# Substitutions in a minibinder for Stage V sporulation protein S

Target, Stage V sporulation protein S: MEVLKVATHSKPNAVAGALAGVLREKGVAEIQAIGAGAVNQAVKAIAIARGYVAPSGMDLVCVPTFSDVDIDGEVRTAVRFYVQPKK

Starting binder: SPNAPLVLDVAQAELAAQLMDEGIAILARETGRPGEELSEEEAEEIFEDPKIWRKFQKRMERTLKAAGVSPQFSRQMRRFMKRVWQFHLQ

Here is the predicted structure of the unmutated complex.
Amino acid sequence: MEVLKVATHSKPNAVAGALAGVLREKGVAEIQAIGAGAVNQAVKAIAIARGYVAPSGMDLVCVPTFSDVDIDGEVRTAVRFYVQPKK
Amino acid sequence: SPNAPLVLDVAQAELAAQLMDEGIAILARETGRPGEELSEEEAEEIFEDPKIWRKFQKRMERTLKAAGVSPQFSRQMRRFMKRVWQFHLQ
């Protein structure tokens, strides 16, 4: 599964474009954000992506979960957003 | 269940973004710097102060009540925000 990694300095509009592309191609997408700043950018990107996919009749839901990731020997808590069409 | 997963539609994702921005605004008020300029570690350290965290909790409760969300959604969202902002405390 392709995972879009979002950072504090990511641009929500650019993430939204990438997210829309993955949603169109794969039907689902996953976003990883570590830290509150990155989470903020991720949730904004999901809201913006709805506008990109709405002309094709798609609306969105997401499910945030927490997971631990190992970065250079340190365990960090990440939020994973599973994004999918709203049925 | 009290541990049911949080599921967000787009309006609820926008609400989550609003709550995140409100947390950033509290950080700016407490530090005199734009809250976006603080590192994740600095932001977490500031919110470890229970008085500052209580300010954010009250703000979130007000915003969620004004949005008309269910009590269950409000609890789930506030729990999510706690985990995001205070993850070293869990």

All structures and binding outcomes here are computed predictions, untested by experiment.

## Round 1: Glu14Arg

Binder Glu14, in helix 1, rests against target Ala47. What happens when arginine reverses its charge?

Result: The substitution is expected to enhance affinity and is carried forward. Arg14 only grazes Ala47, so direct contacts do not explain the gain.

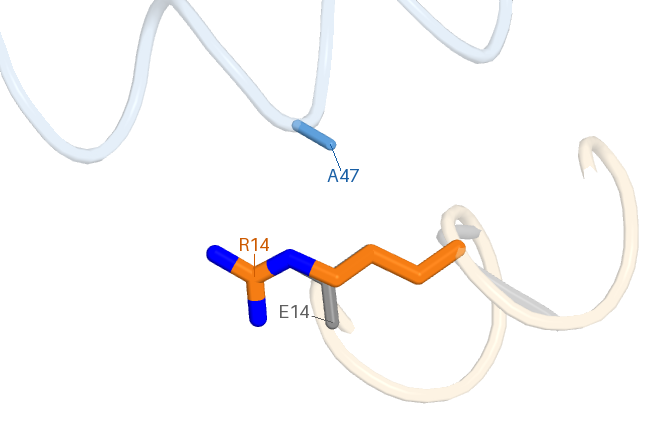
Glu14Arg beside target Ala47, with the old side chain gray, the new one orange and the target blue. The close-ups each come from a single predicted structure, whose polar contacts are dashed; the description keeps to bonds found in a majority of the models.

## Round 2: Arg83Pro

In helix 4, binder Arg83 lies against target Phe66. How does proline fare here?

Result: Arg83Pro is predicted to diminish binding sharply, so arginine stays. Pro83 still meets Phe66, but binder Asp9 loses its salt bridge to target Lys86. Lacking an amide hydrogen, proline probably disturbs the helix.

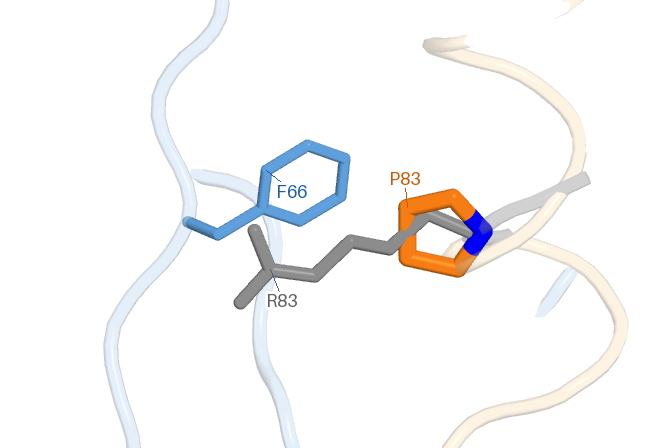
Arg83Pro beside target Phe66.

## Round 3: Val84Glu

Binder Val84, also in helix 4, sits among target Ala36, Val39 and Phe66. What does glutamate do in its place?

Result: It is expected to reduce affinity greatly and is dropped. No reliable bound arrangement emerges, plausibly because burying a charge in this nonpolar patch is costly.

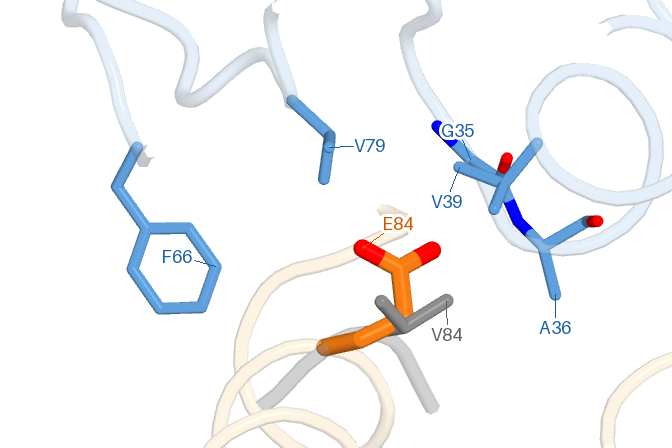
Val84Glu with target Ala36, Val39 and Phe66.

## Round 4: Phe80Lys

From helix 4, binder Phe80 contacts target Val39, Pro64, Phe66, Val79 and Phe81. What follows from exchanging its ring for lysine?

Result: Predicted binding diminishes steeply, and Phe80 remains. The variant cannot be placed on the target with confidence. A flexible, charged chain is probably a poor filling for this hydrophobic pocket.

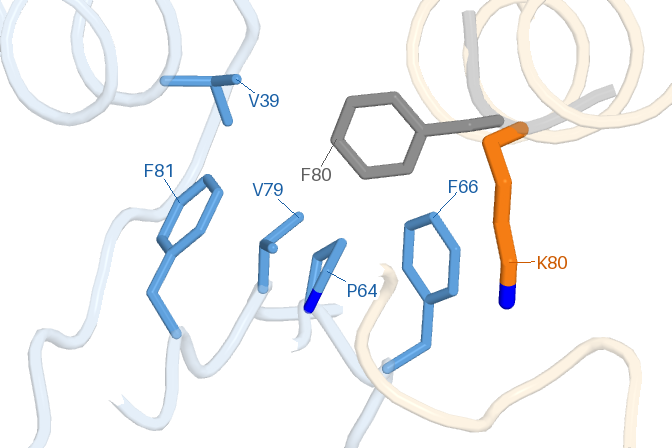
Phe80Lys laid onto the earlier design's pose, with target Val39, Pro64, Phe66, Val79 and Phe81.

## Round 5: Phe87Pro

Binder Phe87, in the loop after helix 4, leans on target Thr77. How does proline compare?

Result: Phe87Pro is predicted to boost binding and joins Arg14 in the best design so far. Pro87 hardly reaches Thr77, so the ring's contact seems dispensable. Proline may instead help by stiffening the loop.

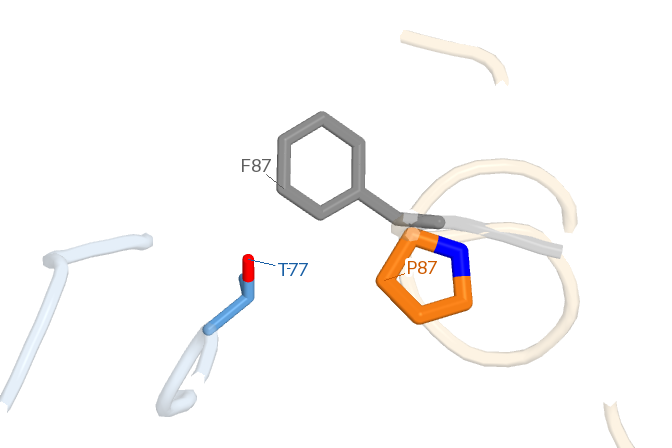
Phe87Pro beside target Thr77.

## Round 6: Ala16Trp

Binder Ala16, in helix 1, just brushes target Val43. What does a much larger side chain do here?

Result: Tryptophan is expected to reduce affinity and is not kept. It reaches target Val39, Val43, Pro64, Phe66 and Phe81, largely the pocket used by binder Phe80. Some contacts form elsewhere, but binder Phe80 loses target Val39, binder Leu6 loses target Pro64, and binder Asp9 loses its salt bridge. The large ring may displace better-fitting neighbours.

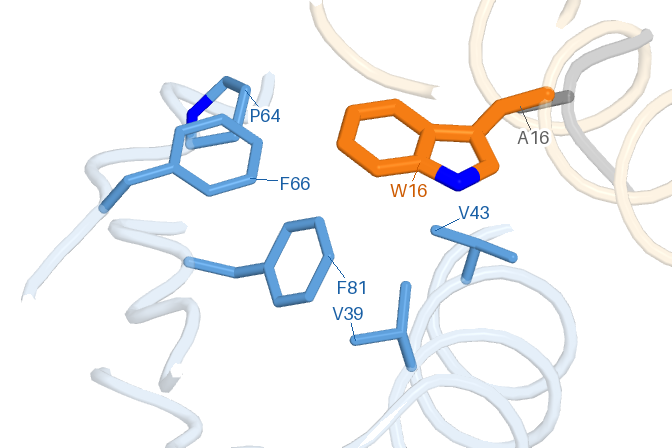
Ala16Trp with target Val39, Val43, Pro64, Phe66 and Phe81.

## Round 7: Leu8Pro

Binder Leu8, in the opening loop, lies against Cys62 on a target strand, and their backbones share a hydrogen bond. What is the effect of proline?

Result: Leu8Pro is predicted to diminish binding severely, so leucine stays. The modelled complex has no dependable pose. Proline cannot donate a backbone hydrogen bond and restricts the chain's shape, either of which could spoil pairing with the strand.

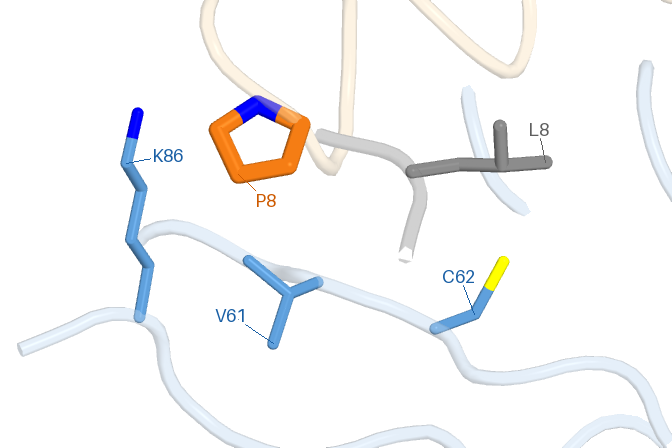
Leu8Pro laid onto the earlier design's pose, with target Val61, Cys62 and Lys86.

## Round 8: Met20Leu

Binder Met20, in helix 1, meets Ala36, Val39 and Asn40 on a target helix. How does the shorter, branched leucine perform?

Result: Leucine is expected to enhance affinity, making Glu14Arg/Met20Leu/Phe87Pro the best design so far. Leu20 keeps Val39 and Asn40 but leaves Ala36, while binder Arg14 settles against target Ala47. Leucine suits helices and is less flexible than methionine, so it may cost less to fix in place.

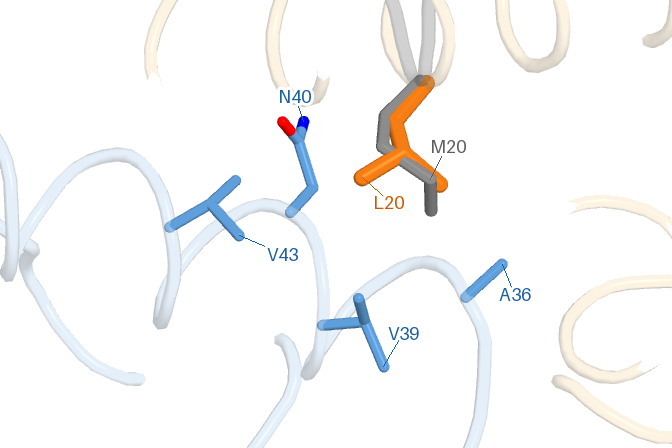
Met20Leu with target Ala36, Val39, Asn40 and Val43.

## Round 9: Glu40Asp

Binder Glu40, in helix 2, touches target Gly35 and hydrogen bonds to target Thr8 and the backbone of Ala36 and Gly37. What if the acid is one carbon shorter?

Result: Predicted binding is about the same, and Glu40 is retained. Asp40 trades those contacts for a salt bridge with target Arg76, which may compensate.

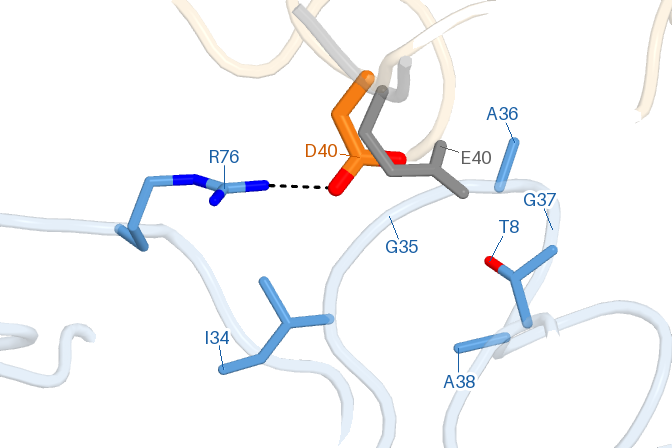
Glu40Asp with target Thr8, Gly35, Ala36, Gly37 and Arg76.

## Round 10: Glu40Ser

What if binder Glu40, with its hydrogen bonds to target Thr8, Ala36 and Gly37, becomes a small, uncharged serine?

Result: Affinity is expected to stay roughly level, so the best design so far stands. Ser40 makes only glancing contact with this region and with target Arg76. Glutamate's hydrogen bonds apparently bring little net benefit, perhaps because water can replace them.

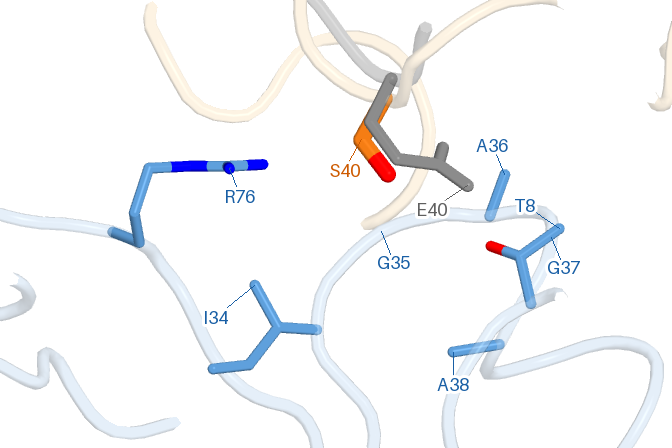
Glu40Ser with target Thr8, Ile34, Gly35, Ala36 and Arg76.

## Round 11: Ala17Val

Binder Ala17, in helix 1, sits against target Lys44. What comes of enlarging it to valine?

Result: Ala17Val is predicted to diminish binding and is set aside. Val17 adds target Val43, but binder Arg14 leaves target Ala47, and binder Glu40 exchanges its bonds to target Thr8 and Ala36 for a salt bridge with target Arg76. The extra bulk may nudge the binder out of position.

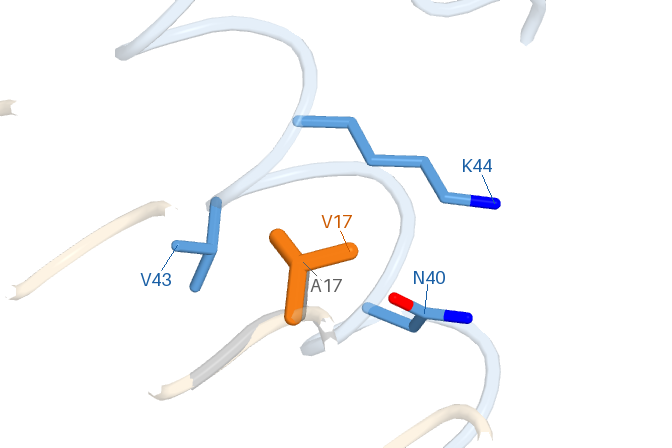
Ala17Val with target Asn40, Val43 and Lys44.

## Round 12: Leu20Ile

Binder Leu20 contacts target Val39 and Asn40. Does moving its branch nearer the backbone matter?

Result: Isoleucine is expected to reduce affinity, so Leu20 stays. Ile20 keeps both contacts and reaches target Ala36, as methionine does, while binder Glu40 loses its bond to target Gly37. Branching so near the backbone probably fits this helical site less well.

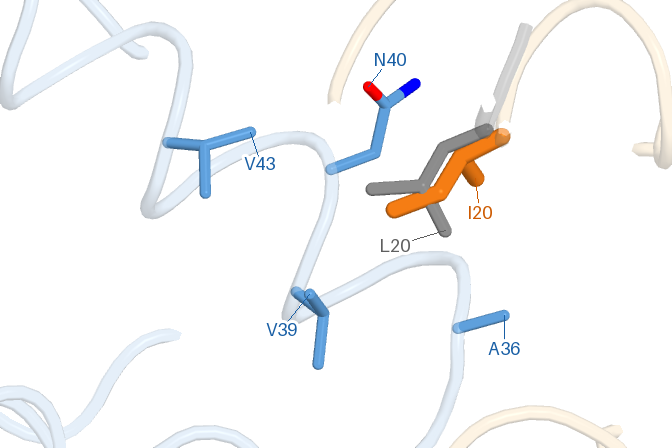
Leu20Ile with target Ala36, Val39, Asn40 and Val43.

## Round 13: Glu40Leu

Binder Glu40 faces polar groups on target Thr8, Ala36 and Gly37. How does a hydrophobic leucine fare there?

Result: It is predicted to diminish binding greatly and is discarded. Leu40 lies against target Gly35, Ala36 and Thr77, and binder Ile24 gains target Ala36 and Asn40. However, binder Phe80 loses target Val39 and Val79, and binder Glu44 loses its salt bridge to target Arg76. Since serine is tolerated, a shifted pose is a likelier cause than the missing hydrogen bonds.

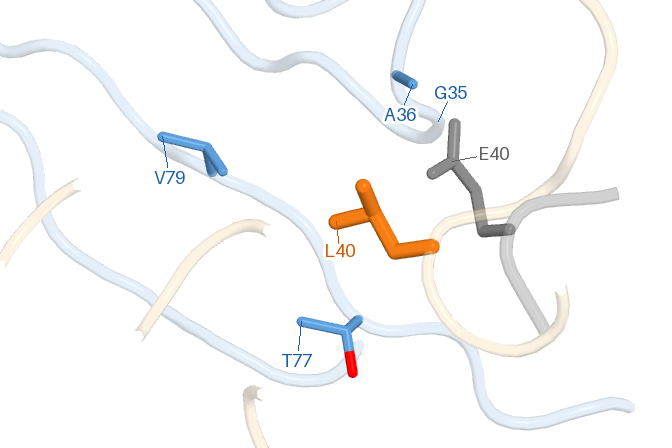
Glu40Leu, the old binder laid onto the new pose, with target Gly35, Ala36, Thr77 and Val79.

## Round 14: Arg83His

Binder Arg83 flanks target Phe66 from helix 4. What changes with histidine?

Result: Expected affinity is essentially unchanged, and arginine is kept. His83 maintains the Phe66 contact, although binder Glu40 loses its hydrogen bonds to the target. The contrast with proline suggests that an intact helix matters more here than arginine itself.

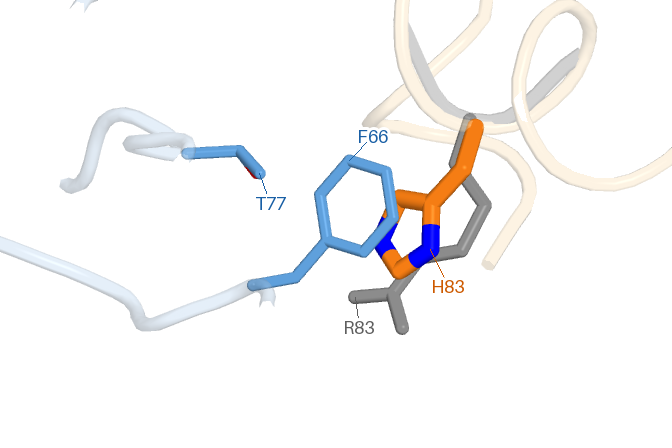
Arg83His with target Phe66 and Thr77.

## Round 15: Ala13Phe

Binder Ala13, in helix 1, makes faint contact with target Val43. What does adding an aromatic ring do?

Result: Ala13Phe is expected to reduce affinity sharply, so alanine remains. Phe13 reaches target Ile46, Ala47, Leu60, Val61 and Cys62, but binder Val7 and Arg14 lose target Val63 and Ala47, respectively. The ring may wedge the surfaces apart.

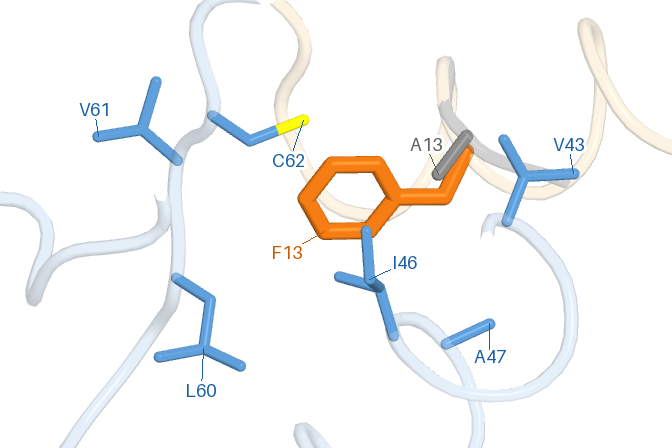
Ala13Phe with target Val43, Ile46, Ala47, Leu60, Val61 and Cys62.

## Round 16: Asp49Ser

Binder Asp49 lies in a loop and has no lasting contact with the target. Does serine make a difference?

Result: Binding is predicted to stay much the same, and the substitution is not adopted. Ser49 also has no steady target partner, which probably explains the indifference.

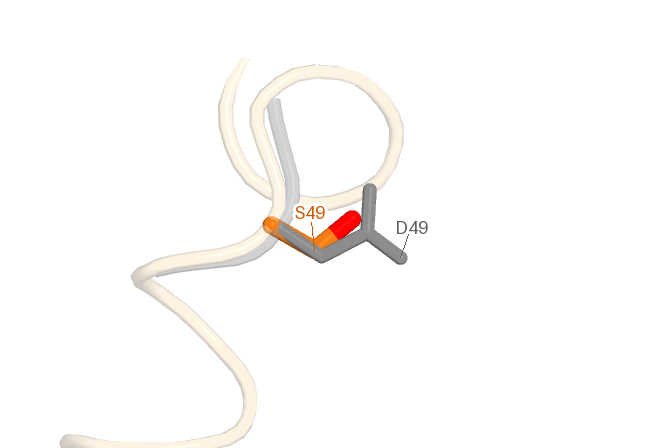
Asp49Ser, with no target residue near enough to be drawn.

## The final design: Glu14Arg/Met20Leu/Phe87Pro

The best design overall carries these three substitutions, which together are expected to enhance affinity greatly over the start. Its interface is predicted with confidence.

Final binder: SPNAPLVLDVAQARLAAQLLDEGIAILARETGRPGEELSEEEAEEIFEDPKIWRKFQKRMERTLKAAGVSPQFSRQMRRFMKRVWQPHLQ

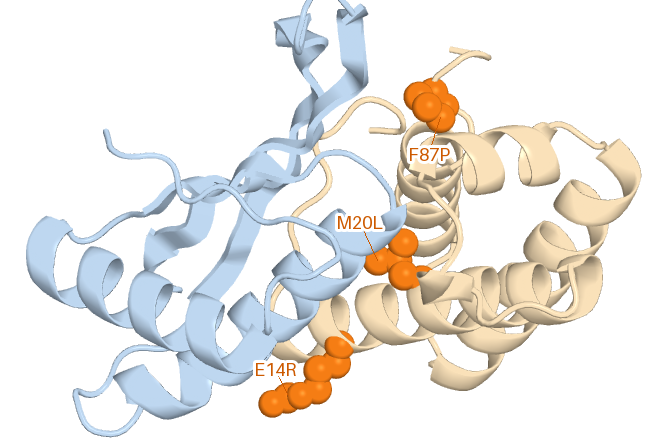
The final complex, with the target pale blue, the binder pale orange and the side chains that differ from the start as orange spheres.

## What this target wants from a binder

The predictions favor a hydrophobic core, with binder Phe80 and Val84 covering the patch around target Val39 and Phe66. They also favor a backbone at binder position 8 that can pair with target Cys62. Along binder helix 1, the preferred side chains are small at 13, 16 and 17, arginine over glutamate at 14, and leucine over methionine or isoleucine at 20. Binder Asp9, Asp21 and Glu44 form modelled salt bridges with target Lys86, Lys44 and Arg76, respectively, though no round tests them directly.

Binder position 40 accepts glutamate, aspartate or serine, and position 83 accepts arginine or histidine. Proline is favored in the loop at 87. The predictions argue against proline at 8 or 83, charge at 80 or 84, leucine at 40, and added bulk where helix 1 already lies close to the target, even when that bulk creates new contacts.